# A helical minibinder against a Gemmiger 4Fe-4S dicluster protein

The binder covers a surface of helices and adjoining loops that extends to the last residue of the target chain. The target is a 4Fe-4S dicluster domain-containing protein from Gemmiger, and the binder is a 77-residue miniprotein.

Target sequence: MLANAPAHAYRGQCTYCGHCKPCVANLDISMINKFYDLATMQPEVPATVQSHYELLEKTASACIDCHACESRCPFGVKIAERMKKTAELFGC

Starting binder: SMVRELRKMGMYVVNEARRKVARGEIGAREATRLADEISELNKRLWRAAQSGDSRSVRRIMREIMRKMMELMRIINN

Structure prediction before any mutation:
């Protein structure tokens, strides 16, 4: 985790720091972003990554598009759009 | 694979519908119902594919396609 890194060095990149908490829809945004980043390391989402993602209590499709988390992100991640991209990538 | 591509397409249509509902561009009632149904069918589709249940896979894919077409008509009206 890069929680103490200077914010300007990681502009737009999730460092999984958790400052986006709390999410009113109960998404674990850091964990979802880890799944997204892991899944995009290869041309296709590995089946094991897909299956473990599906076990999350709330998948990215549960995002209500409120953007509240983005005000708390020290790195300026466009989290709501990332949740949409994740939902498209994983199908949920 | 066909399953993965259909699920991605389904979520794309769902996301577009939800955006339009949030912007007030389309009515919420039918669009939200269809979006939720497609999302649920996507989860069932993955489970059926993992278990090798080819009959359920084909049945669920047809249902997703039908609902996607209906949702697309709402989005474009």
């Amino acid at each position: 985790m890069l929680a103490n890194a200077p914010a300007h060095a990681y502009r737009g990149q999730c460092t999984y720091c958790g400052h986006c908490k709390p999410c009113v829809a109960n998404l674990d945004i850091s964990m979802i972003n880890k799944f997204y980043d892991l899944a995009t390391m290869q041309p296709e989402v590995p089946a094991t990554v897909q299956s473990h993602y599906e076990l999350l209590e709330k998948t990215a499709s549960a995002c209500i598009d409120c953007h509240a988390c983005e005000s708390r992100c020290p790195f300026g991640v466009k989290i709501a759009e990332r949740m949409k991209k994740t939902a498209e990538l994983f199908g949920c | 694979s066909m399953v993965r591509e259909l699920r991605k397409m389904g979520m794309y249509v769902v996301n577009e519908a939800r955006r339009k509902v949030a912007r007030g561009e389309i009515g919420a009632r039918e669009a939200t119902r269809l979006a939720d149904e497609i999302s649920e069918l996507n989860k069932r589709l993955w489970r059926a594919a993992q278990s090798g249940d080819s009959r359920s896979v084909r049945r669920i894919m047809r249902e997703i396609m039908r609902k996607m077409m209906e949702l697309m008509r709402i989005i474009n009206n």

All structures and effects on binding described here are computed, not measured. Each variant makes one swap in the binder and is compared with the parent, the best design so far. The starting design has no reliably modelled position on the target.

## Helix 1, positions 11 and 7

M11->L is expected to hurt. Leucine keeps the position hydrophobic but replaces a flexible chain with a branched one. Neither design can be placed reliably, so contacts cannot explain the difference.

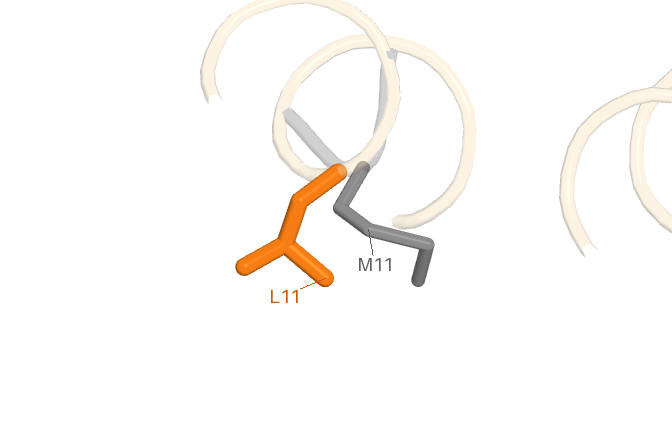
M11->L, with the parent laid onto the new pose; close-ups show the old side chain in gray, the new in orange and target residues in blue, though none is near enough here. Throughout, dashed lines are the polar contacts of just the one model drawn; the text counts only contacts that most of the models share.

R7->M gives a predicted loss. It removes a positive charge while keeping a long side chain, but placement remains uncertain and the cause is unclear.

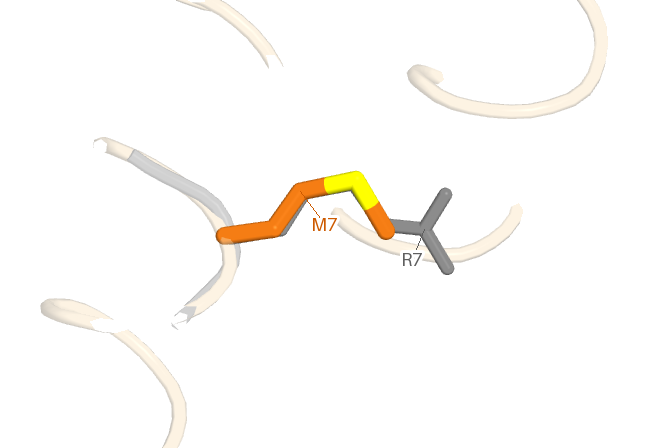
R7->M, with the parent laid onto the new pose and no target residue close enough to draw.

## Around the target's S61

With S39->V, in helix 2, the modelled interface improves greatly. The binder now has a well-defined position, with the valine resting against the target's S61. Trading a hydroxyl for a small nonpolar branch may let the surfaces meet without burying a polar group. This variant becomes the parent.

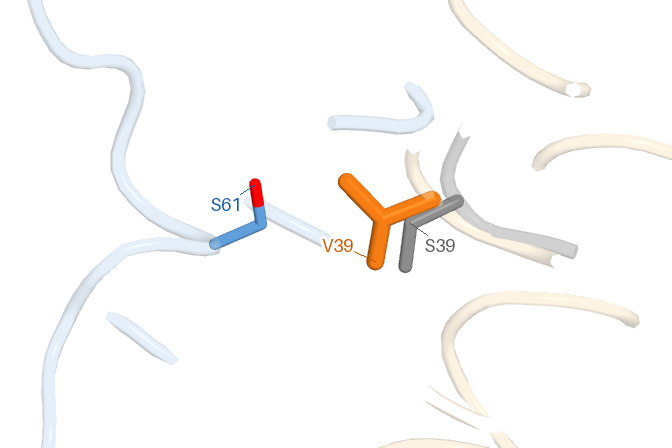
S39->V beside the target's S61.

R18->E, in helix 1, is predicted to be strongly deleterious. The arginine donates a hydrogen bond to the backbone of the target's S61. Glutamate reverses the charge and cannot donate that bond, which may be why the variant has no dependable placement.

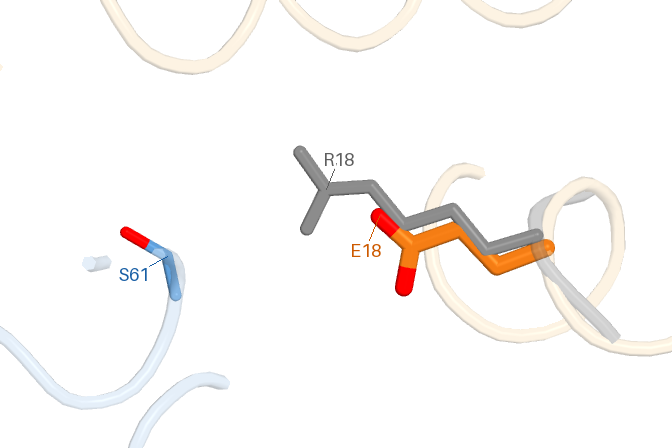
R18->E laid onto the parent's pose, with the target's S61.

## Facing the target's E54 and C-terminal end

R7->P brings a predicted gain. The arginine forms a salt bridge with the target's E54, hydrogen-bonds to its F90 backbone and lies against its G91, whereas proline only grazes G91. Elsewhere, binder R4 gains a hydrogen bond to the target's V45 backbone, and binder W46 gains contact with the target's A47 and a hydrogen bond to its S51. Binder R19 loses contact with the target's K84. The benefit probably lies in this wider adjustment, since position 7 itself gives up contacts. P7 joins V39 in the parent.

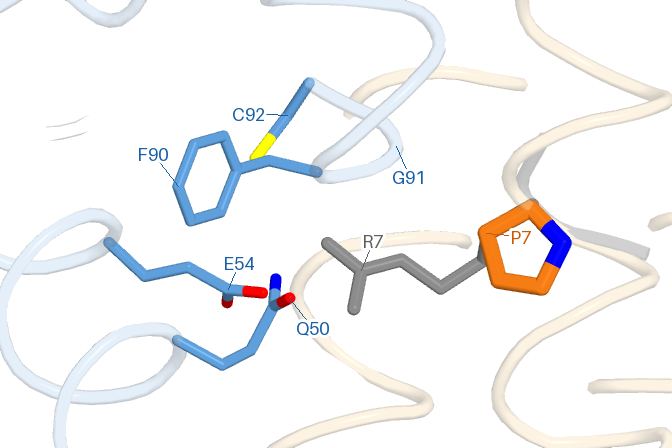
R7->P with the target's Q50, E54, F90, G91 and C92.

With M11->R, predicted affinity falls sharply. Methionine nestles among the target's S61, A87, E88 and G91, while the arginine variant cannot be placed with confidence. Burying a charge here is probably costly, even with an acidic neighbour.

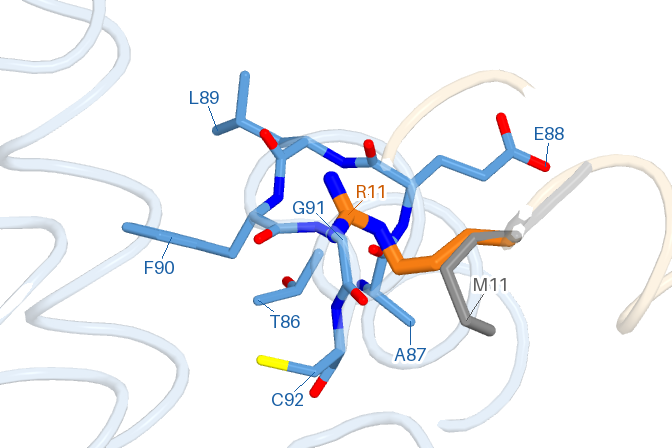
M11->R laid onto the parent's pose, with target residues T86 through C92.

K8->T is expected to hurt badly. The lysine only brushes the target's E88 and L89, yet threonine leaves the binding position uncertain. Such light contacts do not explain so large an effect, though the lost charge or threonine's weaker preference for helices may contribute.

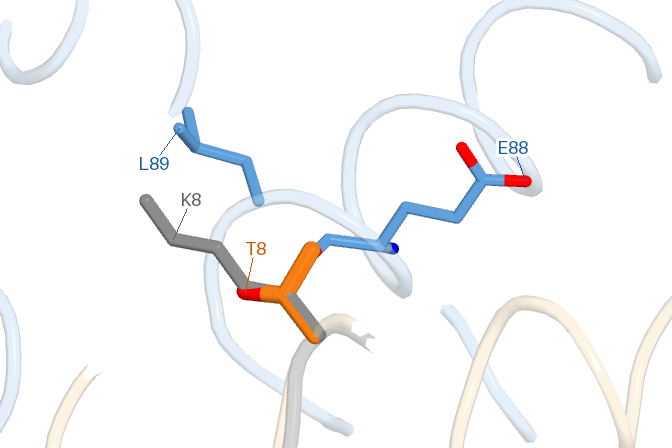
K8->T laid onto the parent's pose, near the target's E88 and L89.

## The target's stretch from E44 to S61

W46->T, in helix 2, produces a large predicted loss. Tryptophan spreads across the target's A47, Q50 and E54 and hydrogen-bonds to its S51. Threonine is probably too small to cover that helical face, and no reliable arrangement emerges.

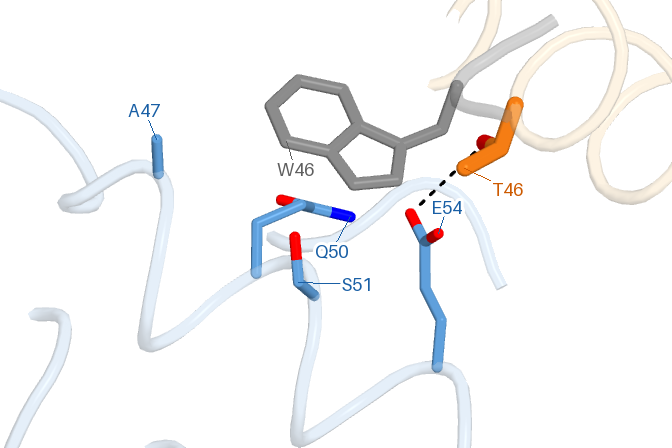
W46->T with the target's A47, Q50, S51 and E54.

After R4->K, near the start of helix 1, the modelled interface deteriorates markedly. Arginine lies against the target's E44, forms a salt bridge with it and hydrogen-bonds to the target's V45 backbone. Lysine retains only the salt bridge, and a new contact between binder K8 and the target's E88 does not compensate. Charge alone seems insufficient: arginine's broad guanidinium group can serve neighbouring acceptors at once.

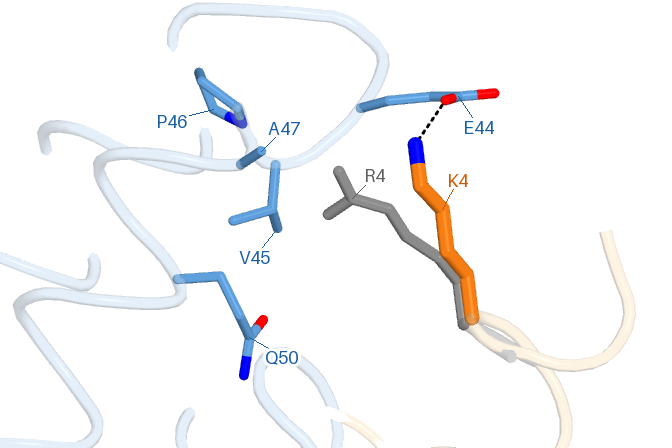
R4->K with the target's E44, V45, P46, A47 and Q50.

R18->Q is predicted to be highly deleterious. The parent's hydrogen bond to the target's S61 backbone gives way to an uncertain placement. Glutamine can also donate hydrogen bonds, so arginine's reach or charge probably matters too.

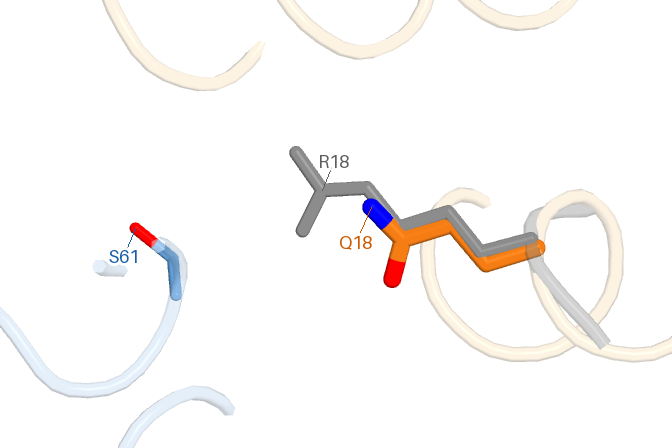
R18->Q laid onto the parent's pose, with the target's S61.

Predicted affinity falls steeply with R4->S. Arginine's contacts with the target's E44 and V45 disappear, serine finds no lasting partner, and the binder shifts. The small side chain likely cannot span the gap.

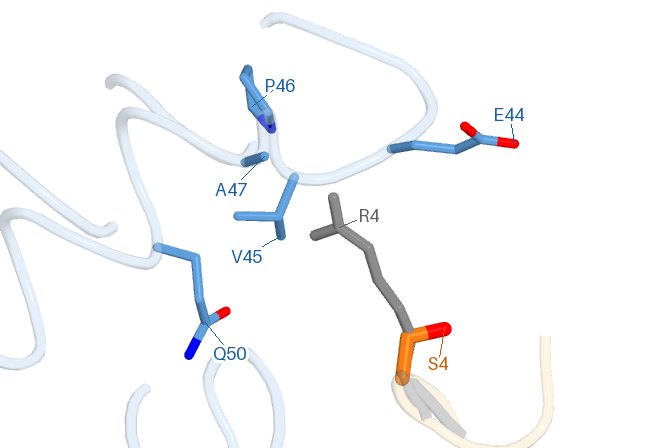
R4->S near target residues E44 through A47 and Q50.

R4->P also gives a large predicted loss. Proline offers neither a charge for the target's E44 nor a donor for its V45 backbone, and the binder's position becomes unclear. The residue accepted at position 7 evidently cannot do arginine's job one turn earlier.

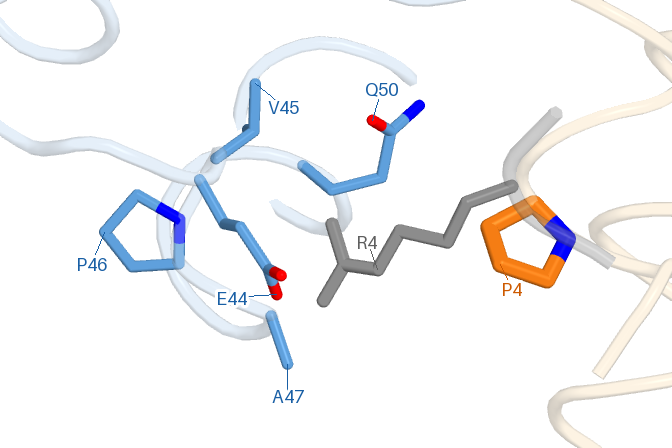
R4->P near target residues E44 through A47 and Q50.

## Helix 1 opposite the target's E88 and S61

Y12->R is predicted to be beneficial. Tyrosine scarcely reaches the target's E88, whereas arginine lies against it and forms a salt bridge, a plausible source of the gain. Binder K8 also settles against the target's E88, and binder V39 against its C92, although binder N15 loses its hydrogen bond to that same glutamate. The parent now carries P7, R12 and V39.

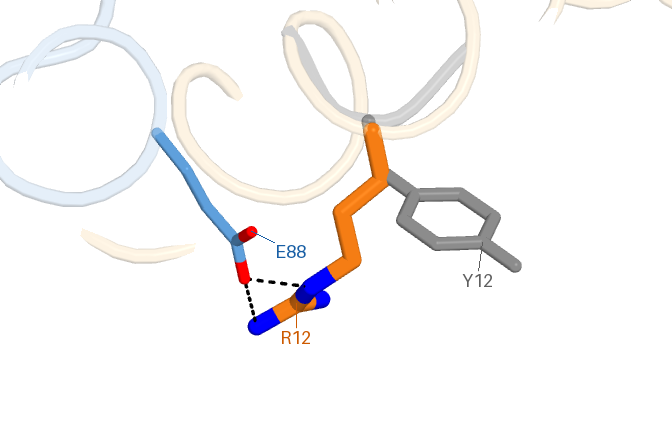
Y12->R beside the target's E88.

M11->R, repeated in this parent, is again expected to hurt severely. Methionine sits against the target's A87, E88 and G91, and arginine leaves no trustworthy placement. Positions 11 and 12 both meet that glutamate, but only 12 appears to suit a positive charge.

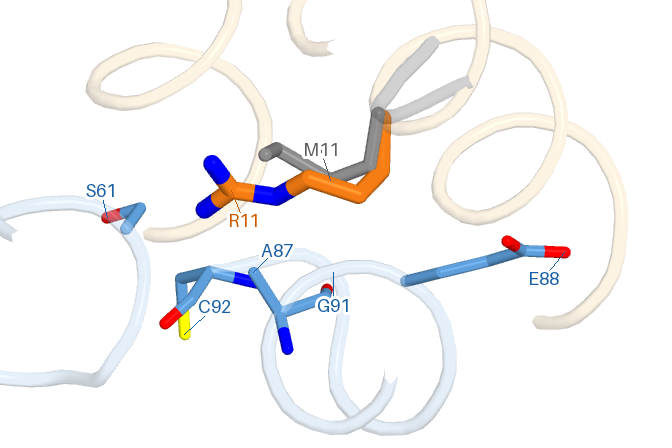
M11->R laid onto the parent's pose, with the target's S61, A87, E88, G91 and C92.

With R18->M, the modelled interface deteriorates greatly. The bond to the target's S61 backbone is lost, methionine makes no consistent contact, and the binder sits differently. Together with the glutamate and glutamine variants, this suggests a need for a long, positively charged donor.

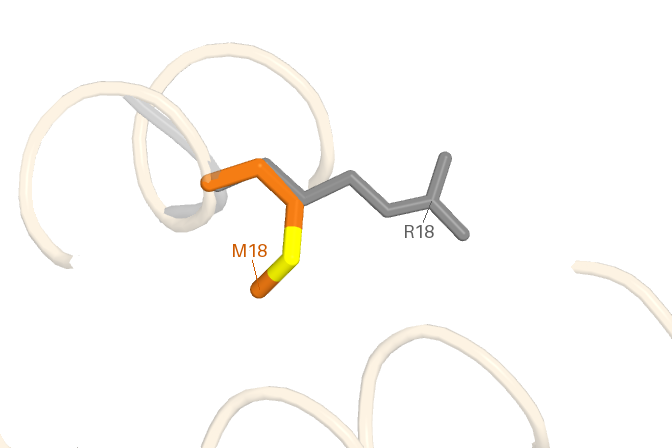
R18->M, with the parent laid onto the new pose and no target residue close enough to draw.

## Helix 2, positions 42 to 46

K43->W brings a large predicted loss. Lysine rests against the target's terminal C92, whereas tryptophan keeps no stable contact and the binder adopts another pose. A bulky, rigid ring may not fit where a slender chain does.

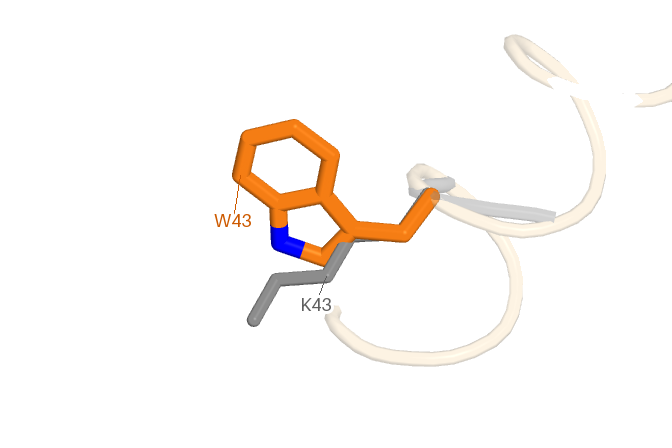
K43->W, with the parent laid onto the new pose and no target residue in drawing range.

W46->S is predicted to be strongly deleterious. Serine and the binder's own Q50 each gain a hydrogen bond to the target's E54. However, the ring's coverage of the target's A47, Q50 and E54 is gone, as is its bond to the target's S51, and binder V39 loses the target's C92. As with threonine, a small polar group seems a poor substitute for a broad surface.

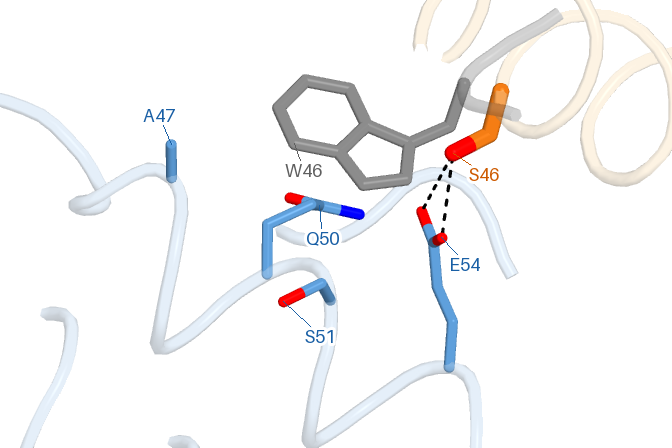
W46->S with the target's A47, Q50, S51 and E54.

With N42->D, predicted affinity falls a long way. Asparagine hydrogen-bonds to the target's G91 backbone, while aspartate has no persistent partner and the binder lies differently. The two are nearly the same shape, which points to the lost amide donor or the added negative charge.

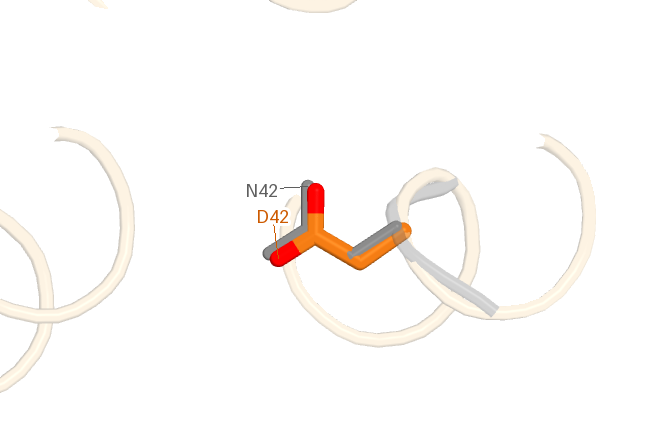
N42->D, with the parent laid onto the new pose and no target residue near enough to show.

## The patch around the target's A87

M11->Y is expected to hurt considerably. Tyrosine keeps methionine's contacts with the target's A87 and E88 but trades its G91 for its S61, and binder K8 loses contact with the target's E88. With leucine and arginine also faring worse, the site seems to favor a nonpolar side chain that is unbranched and flexible.

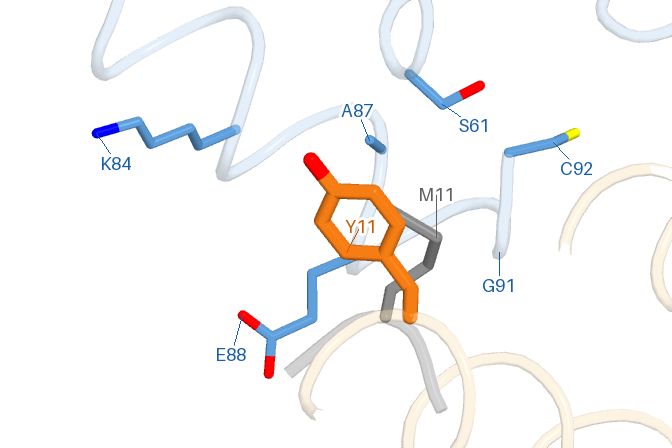
M11->Y with the target's S61, K84, A87, E88, G91 and C92.

## The whole interface

The best design combines S39->V, R7->P and Y12->R. Its interface is confidently modelled, and its predicted gain over the start is large.

Final binder: SMVRELPKMGMRVVNEARRKVARGEIGAREATRLADEIVELNKRLWRAAQSGDSRSVRRIMREIMRKMMELMRIINN

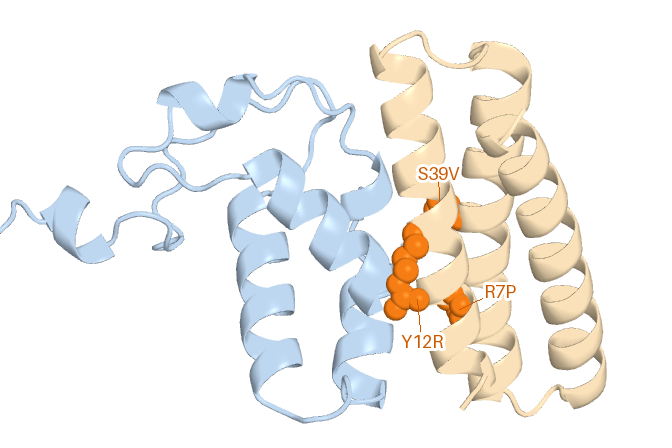
The final complex, with the target in pale blue, the binder in pale orange and the side chains that differ from the start as orange spheres.

The predictions favor a binder with three well-fitted nonpolar side chains: a flexible methionine at 11 against the target's A87, E88 and G91, a compact valine at 39 against its S61 and C92, and a broad tryptophan at 46 across its A47, Q50 and E54.

Around these, they favor hydrogen bonds to the target's backbone, with binder R4, N15, R18 and N42 meeting the target's V45, K84, S61 and G91 respectively, though no swap tests N15. Long, positive side chains suit positions 8 and 12, by the target's E88, and position 43, by its C92. At 7, proline is preferred to a salt-bridging arginine.

The models argue against small polar residues at 46, a charge or ring at 11, threonine at 8, a bulky ring at 43, and acids at 18 or 42. They also favor leaving the arginines at 4 and 18 in place, since every replacement tried, even lysine at 4, carries a large predicted loss.